Researcher: A tyrosine on the target, Mini-ribonuclease 3 from Bacillota, meets three residues of this 64-residue minibinder at once: a glutamate, a tryptophan and a leucine.

The target sequence: MQSFEGDPKQLSPLVLAYVGDAVFELYIRTQLAAQRGRIHELHKAAVHYVQAKSQAEIVHQWEPLLTEEEKVIVRRGRNARSTPPRSAAVADYKYSTGFEALLGYLYLSRQEERLLELLSHLHVDLRDEDGRIRLD

The starting binder: SPASVEEWVELVRRFPGDDDEILAHLIAFFARKFEGAKDPVEREIYRNLLEAVRELRRRVRARQ

Here is the predicted structure of the unmutated complex.
């Protein structure tokens, strides 16, 4: 149960994505719970933000903000599986894996301020469960 | 495990902080993720995150 002490770039992109998935669930649910809605509204909104389509939209909008190093991590996550995308849904899944790998990487490399900076751009609204993803 | 319990405590503290109702919600959710995880790496991540949220909640309650 010890902390990871090696270079996070040496972890597989899928491991980074598992960490990033947990980071994003934590962020989204804490943001939504702070808005004091009903529990079923919180759950529906959380699913909207964490689904692959939304994550793909976020990482596409983040691209002008990313450093070259961060773009490499996103690309590694997108390419973690060799299956070519045959649909928009498969493409979204690959981009969402890139998104999650980036979050996992930033967290495990102790770049908490950078992680929070990127996340702070995302507008998270309890009542916007089917709306377009907005960055502020 | 990619992240220790204490590393997760540090992150949870940065998000909405120490609101007891939020921490209770997170505990319930991450318990379900841990119980449902089939990949051993994923399960270890959620085990440590769940323990971190529980630990933070204990610290918040101890400050009363």

Modeller: That is target Tyr107. Every structure and binding outcome here is computed, and none is measured. Each step changes the binder and is compared with the reference, the best design so far.

Researcher: The first step is P2R+R14S. Binder Pro2 rests on target Val19 and Leu108, while binder Arg14 forms salt bridges with target Glu112 and Glu113. In what direction, if any, does binding move?

Modeller: Sharply downward, as predicted. Neither new residue keeps a steady contact, and the binder shifts. Losing the charge pairing probably matters, but the two changes can't be separated.

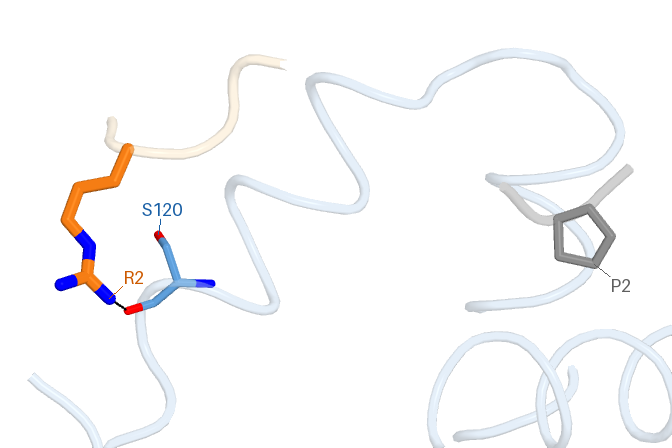
P2R near target Ser120, with the old binder laid onto the new pose, the old side chain gray, the new one orange and target residues blue. Here and below, any dashes link polar atoms that lie close in one sampled model; the text counts only contacts that most of the models share.

Researcher: Binder Ile27 has no lasting contact with the target. Is I27E a gain or a loss?

Modeller: A predicted loss. The glutamate finds no steady partner either, and binder Ser4 gains a hydrogen bond to the backbone of target Gln2. The contacts don't explain the decline.

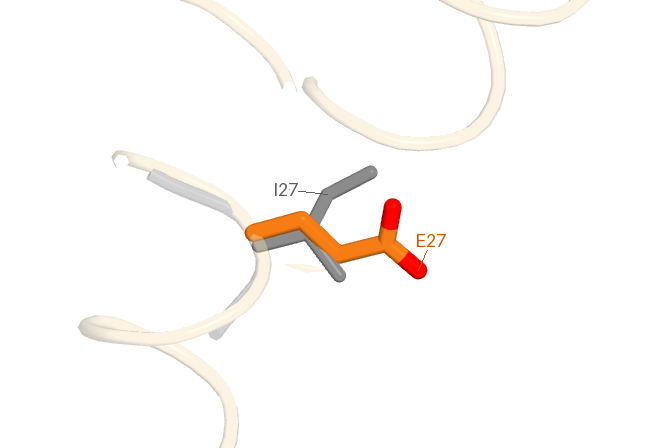
I27E, with no target residue close enough to draw.

Researcher: Binder Glu7 has a backbone hydrogen bond with target Tyr107 and a salt bridge to target Arg110. Binder Asp19 pairs with target Arg36. Tell me if E7R+D19G compromises binding.

Modeller: Yes, predicted binding suffers badly, and the binder can't be placed reliably. Two target arginines lose acidic partners, and one may now face a repelling charge. Either change could be responsible.

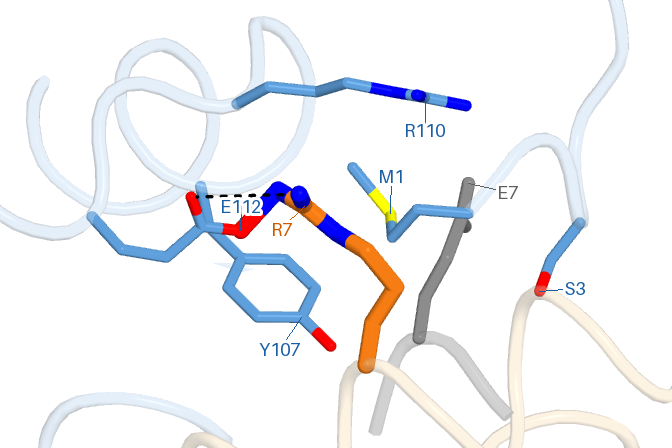
E7R with target Met1, Ser3, Tyr107, Arg110 and Glu112.

Researcher: Binder Ala3 grazes target Tyr107 and Leu108. Binder Glu42 lies against target Tyr18, near the like charge of target Asp21. Say whether A3M+E42D raises binding.

Modeller: It doesn't; it greatly lowers modelled binding, leaving no dependable arrangement. Methionine may crowd its neighbours, while aspartate keeps the negative charge with less side chain for packing.

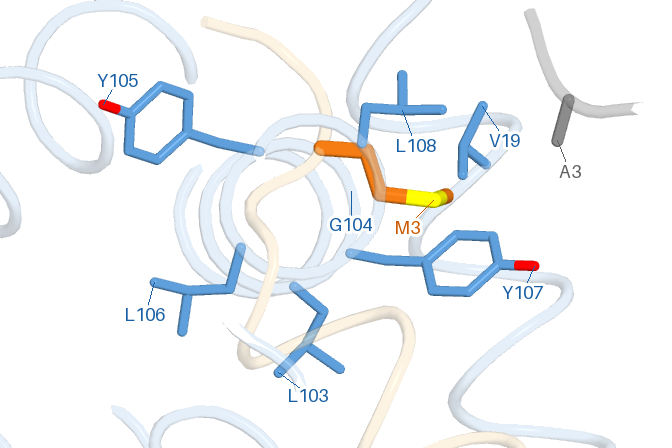
A3M laid onto the earlier pose, with target residues including Val19, Tyr107 and Leu108.

Researcher: Binder Leu11 nestles among target Val23, Leu26 and Tyr107. Which way, if any, does L11Q move binding?

Modeller: Far downward in the prediction, with the binder's position uncertain. That patch is largely hydrophobic, so glutamine would probably bury a polar amide without replacing its hydrogen bonds to water.

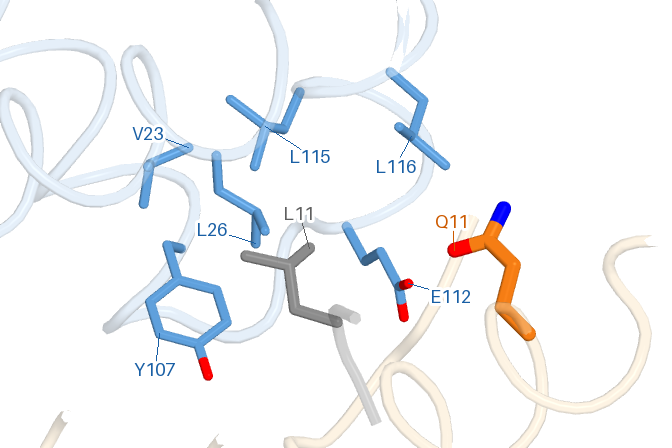
L11Q laid onto the earlier pose, with target residues including Val23, Leu26 and Tyr107.

Researcher: Binder Val12 touches target Leu26, and binder Phe29 lies across target Glu25 and Arg29. Is V12D+F29H a gain or a loss?

Modeller: A large computed loss, with no convincing complex. Both changes make a nonpolar contact more polar. A charge against leucine looks costly, though this pair doesn't isolate it.

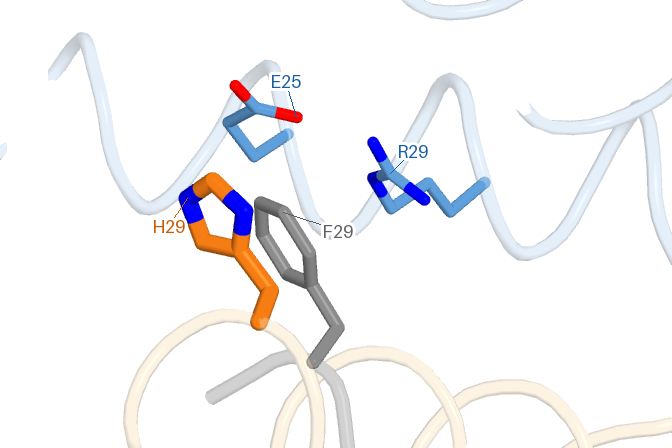
F29H laid onto the earlier pose, with target Glu25 and Arg29.

Researcher: The binder's Leu26 meets the target's Leu26 and Thr30. Tell me if L26Y compromises binding.

Modeller: Yes, severely, according to the prediction. No reliable fit emerges, perhaps because the bulky, rigid ring needs more room than the target helix allows.

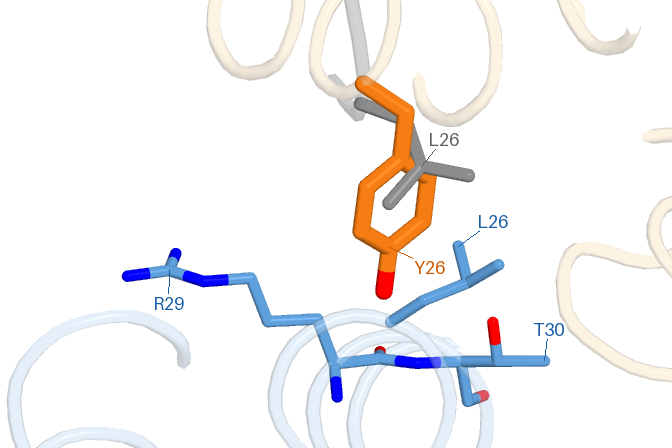
L26Y with target Leu26, Arg29 and Thr30.

Researcher: V12S alone replaces the binder valine that touches target Leu26. Say whether it raises binding.

Modeller: It doesn't; expected binding falls steeply, and the binder's placement is unclear. Serine is smaller and polar, so I infer that this modest hydrophobic contact matters.

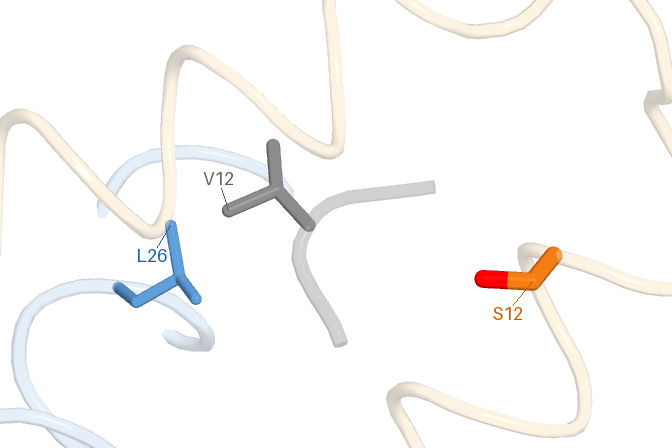
V12S laid onto the earlier pose, with target Leu26.

Researcher: Binder Asn48, in the third helix, only brushes target Met1. In what direction, if any, does N48Y move binding?

Modeller: Strongly downward, as modelled, with no trustworthy pose. The ring might crowd the start of the target chain, but so faint an original contact explains little.

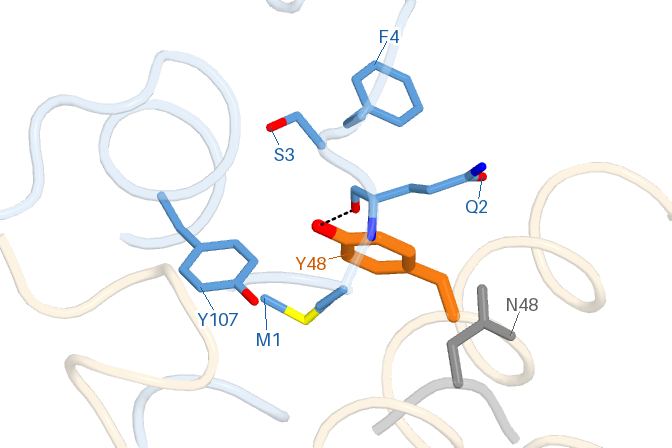
N48Y with target Met1, Gln2, Ser3, Phe4 and Tyr107.

Researcher: E7D+E42P alters two binder glutamates, one engaging target Tyr107 and Arg110, the other on target Tyr18 near target Asp21. Gain or loss?

Modeller: A predicted gain, and both changes enter the reference. Binder Asp7 keeps its partners and adds a hydrogen bond to target Ser3. Binder Pro42 still rests on target Tyr18, now joined by binder Val41, although binder Lys33 loses its salt bridge to target Asp21. The added hydrogen bond or relief from repulsion near that aspartate could each help.

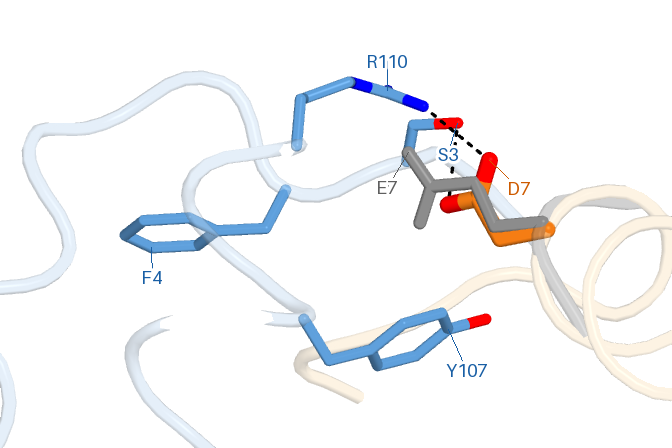
E7D with target Ser3, Phe4, Tyr107 and Arg110.

Researcher: F29L replaces the binder ring lying across target Glu25 and Arg29. Tell me if it compromises binding.

Modeller: Yes, computed binding is much weaker. Leucine touches the same pair, but binder Asp19 and Glu21 lose salt bridges to target Arg36, and binder Ile22 leaves target Thr30. The broad ring may help seat the second helix.

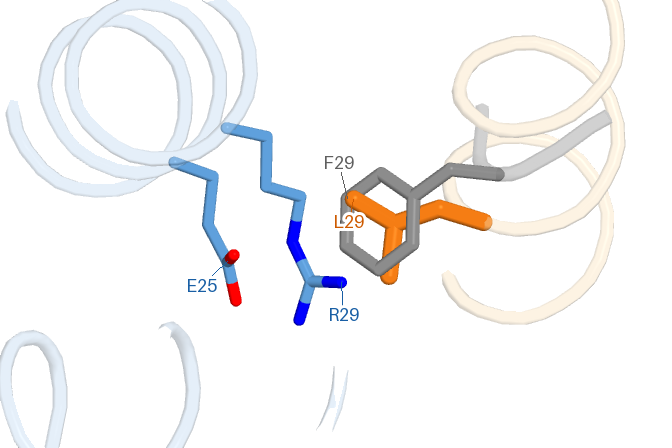
F29L with target Glu25 and Arg29.

Researcher: Binder Phe15 fits among target Leu26, Tyr27, Thr30 and Leu116. Binder Phe30 touches target Glu25 and Leu26. Say whether F15Y+F30H raises binding.

Modeller: It doesn't; predicted binding drops heavily, with no settled placement. Both changes bring polar groups toward target Leu26, which probably prefers nonpolar neighbours. Their separate effects are unknown.

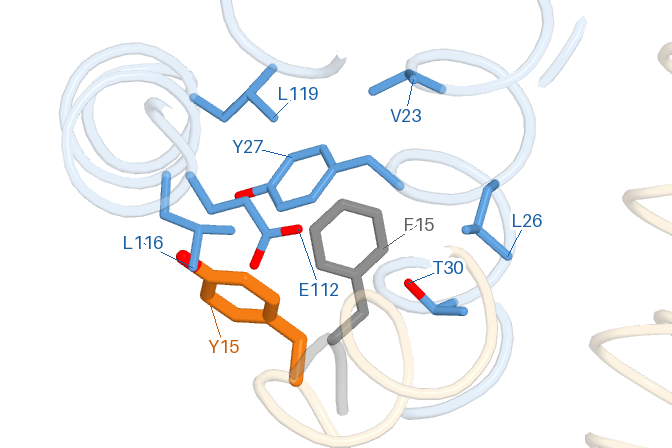
F15Y laid onto the earlier pose, with target residues including Leu26, Tyr27, Thr30 and Leu116.

Researcher: Binder Pro2 contacts target Val19 and Leu108, and binder Ile45 contacts target Tyr18 and Val19. Which way, if any, does P2L+I45V move binding?

Modeller: Modelled binding stays about put, so the reference stands. Binder Leu2 reaches target Leu11 and Val15 instead, while binder Val45 keeps target Val19. New hydrophobic contacts may offset those lost.

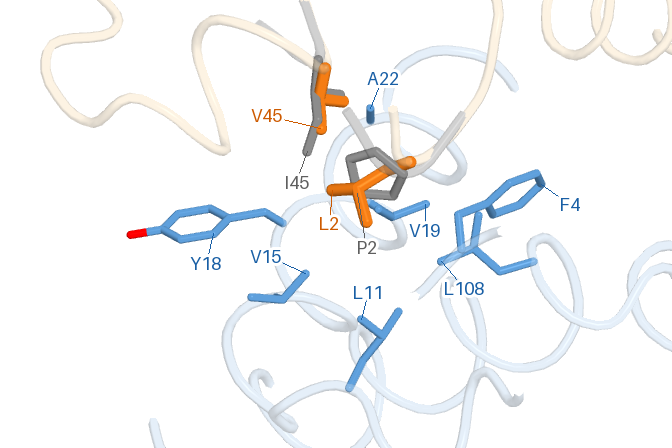
P2L+I45V with target residues including Leu11, Val15, Tyr18, Val19 and Leu108.

Researcher: Binder Trp8 covers target Val19, Ala22, Val23 and Tyr107, with a backbone hydrogen bond to that tyrosine. Is W8Y a gain or a loss?

Modeller: A large predicted loss. Binder Tyr8 retains the contacts with target Tyr107 but loses the other three residues. A single ring seems too small to span the hydrophobic surface that tryptophan covers.

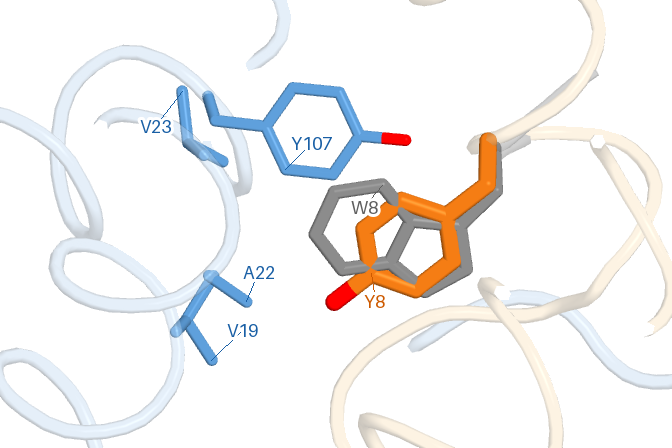
W8Y with target Val19, Ala22, Val23 and Tyr107.

Researcher: F29H now comes alone, replacing the binder phenylalanine over target Glu25 and Arg29. Tell me if it compromises binding.

Modeller: Yes, expected binding is far weaker. Histidine hydrogen-bonds to both residues, and binder Lys33 gains salt bridges to target Asp21 and Glu25. Yet the links to target Arg36 and Thr30 that F29L loses vanish here too, and in this design the new polar contacts apparently don't compensate.

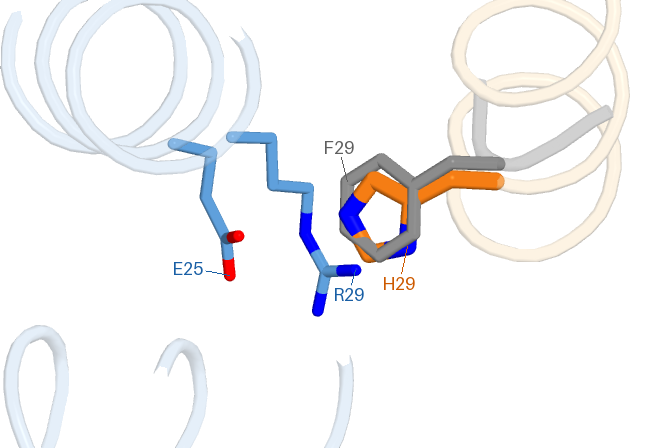
F29H with target Glu25 and Arg29.

Researcher: L26N replaces the binder leucine against target Leu26 and Thr30. Say whether it raises binding.

Modeller: It doesn't; computed binding is about flat, and the change isn't kept. Asparagine hydrogen-bonds to target Thr30, and binder Phe15 gains contact with target Leu119. Alongside L26Y, this suggests size matters more than polarity here.

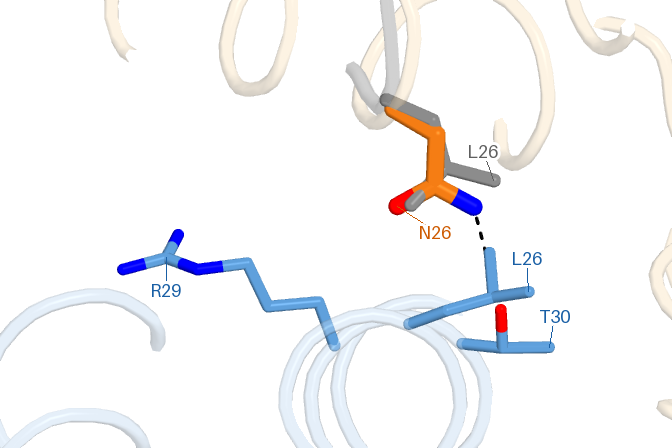
L26N with target Leu26, Arg29 and Thr30.

Researcher: Binder Ile45 sits against target Tyr18 and Val19. In what direction, if any, does I45F move binding?

Modeller: Steeply downward, by prediction. The ring contacts target Val19, Ala22 and Tyr107, while binder Pro2 loses target Val19 and Leu108, and binder Trp8 loses target Ala22. The extra bulk seems to displace its own neighbours.

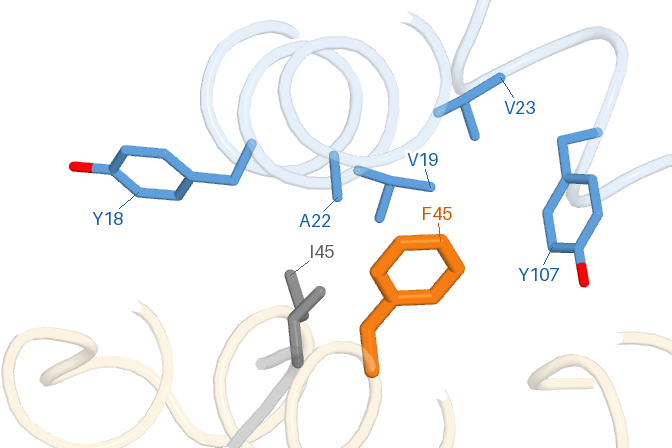
I45F with target Tyr18, Val19, Ala22, Val23 and Tyr107.

Researcher: Binder Pro16, in the first helix, only skims target Thr30 and Gln31 in the reference. Is P16A a gain or a loss?

Modeller: A modelled gain, so it joins the reference. Alanine just brushes target Thr30. Binder His25 gains packing against target Arg29, while binder Trp8 loses target Ala22 and binder Phe30 loses target Glu25. Alanine may suit the helix better than proline; the contacts alone give no clear explanation.

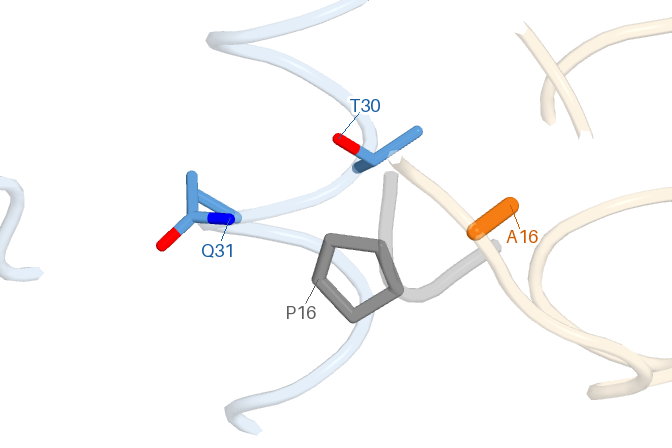
P16A with target Thr30 and Gln31.

Researcher: F29H+I45V alters the binder ring over target Glu25 and Arg29, and the binder isoleucine on target Tyr18 and Val19. Tell me if it compromises binding.

Modeller: No, predicted binding is roughly intact, though neither change is kept. Histidine again hydrogen-bonds to both partners, valine makes only light contacts, and binder Trp8 regains target Ala22. Histidine's cost seems to depend on context: I45V, the inherited P16A or both might accommodate it.

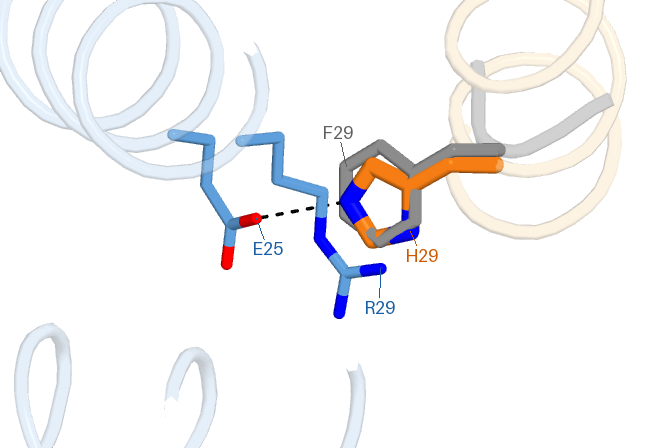
F29H with target Glu25 and Arg29.

Researcher: Which design comes out best overall?

Modeller: The one carrying E7D+E42P+P16A, predicted to bind better than the start, with a confidently modelled interface.

Its sequence: SPASVEDWVELVRRFAGDDDEILAHLIAFFARKFEGAKDPVPREIYRNLLEAVRELRRRVRARQ

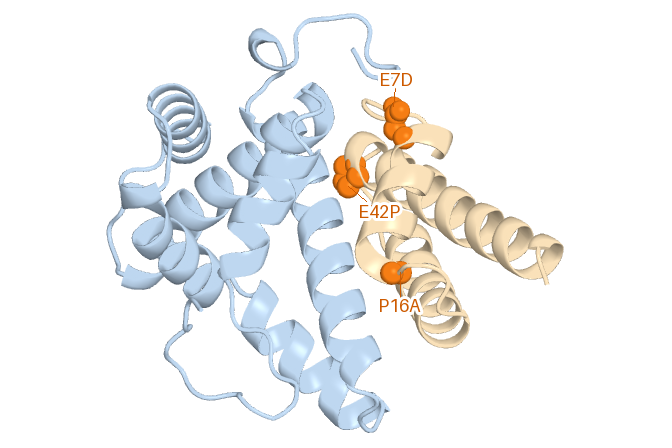
The whole final complex, with the target pale blue, the binder pale orange and side chains that differ from the start as orange spheres.

Researcher: What does this target want from a binder?

Modeller: The predictions favor a hydrophobic face on the first helix, with binder Trp8, Leu11, Val12 and probably Phe15 covering target Val19, Val23, Leu26 and Tyr107. In the binder's second helix, position 26 accepts leucine or asparagine, and phenylalanine is the most dependable choice at 29. Binder position 45 suits isoleucine, with valine tolerated in both pairs tried.

Around that core, they favor binder Ala16 and the combination of Asp7 and Pro42. Complementary charges look worth keeping, with binder Arg14 facing target Glu112 and Glu113 and a binder acid near target Arg36, though no step isolates these. They argue against polar side chains at binder positions 11 and 12, a smaller ring at 8, glutamate at 27, and aromatic bulk at 26, 45 or 48.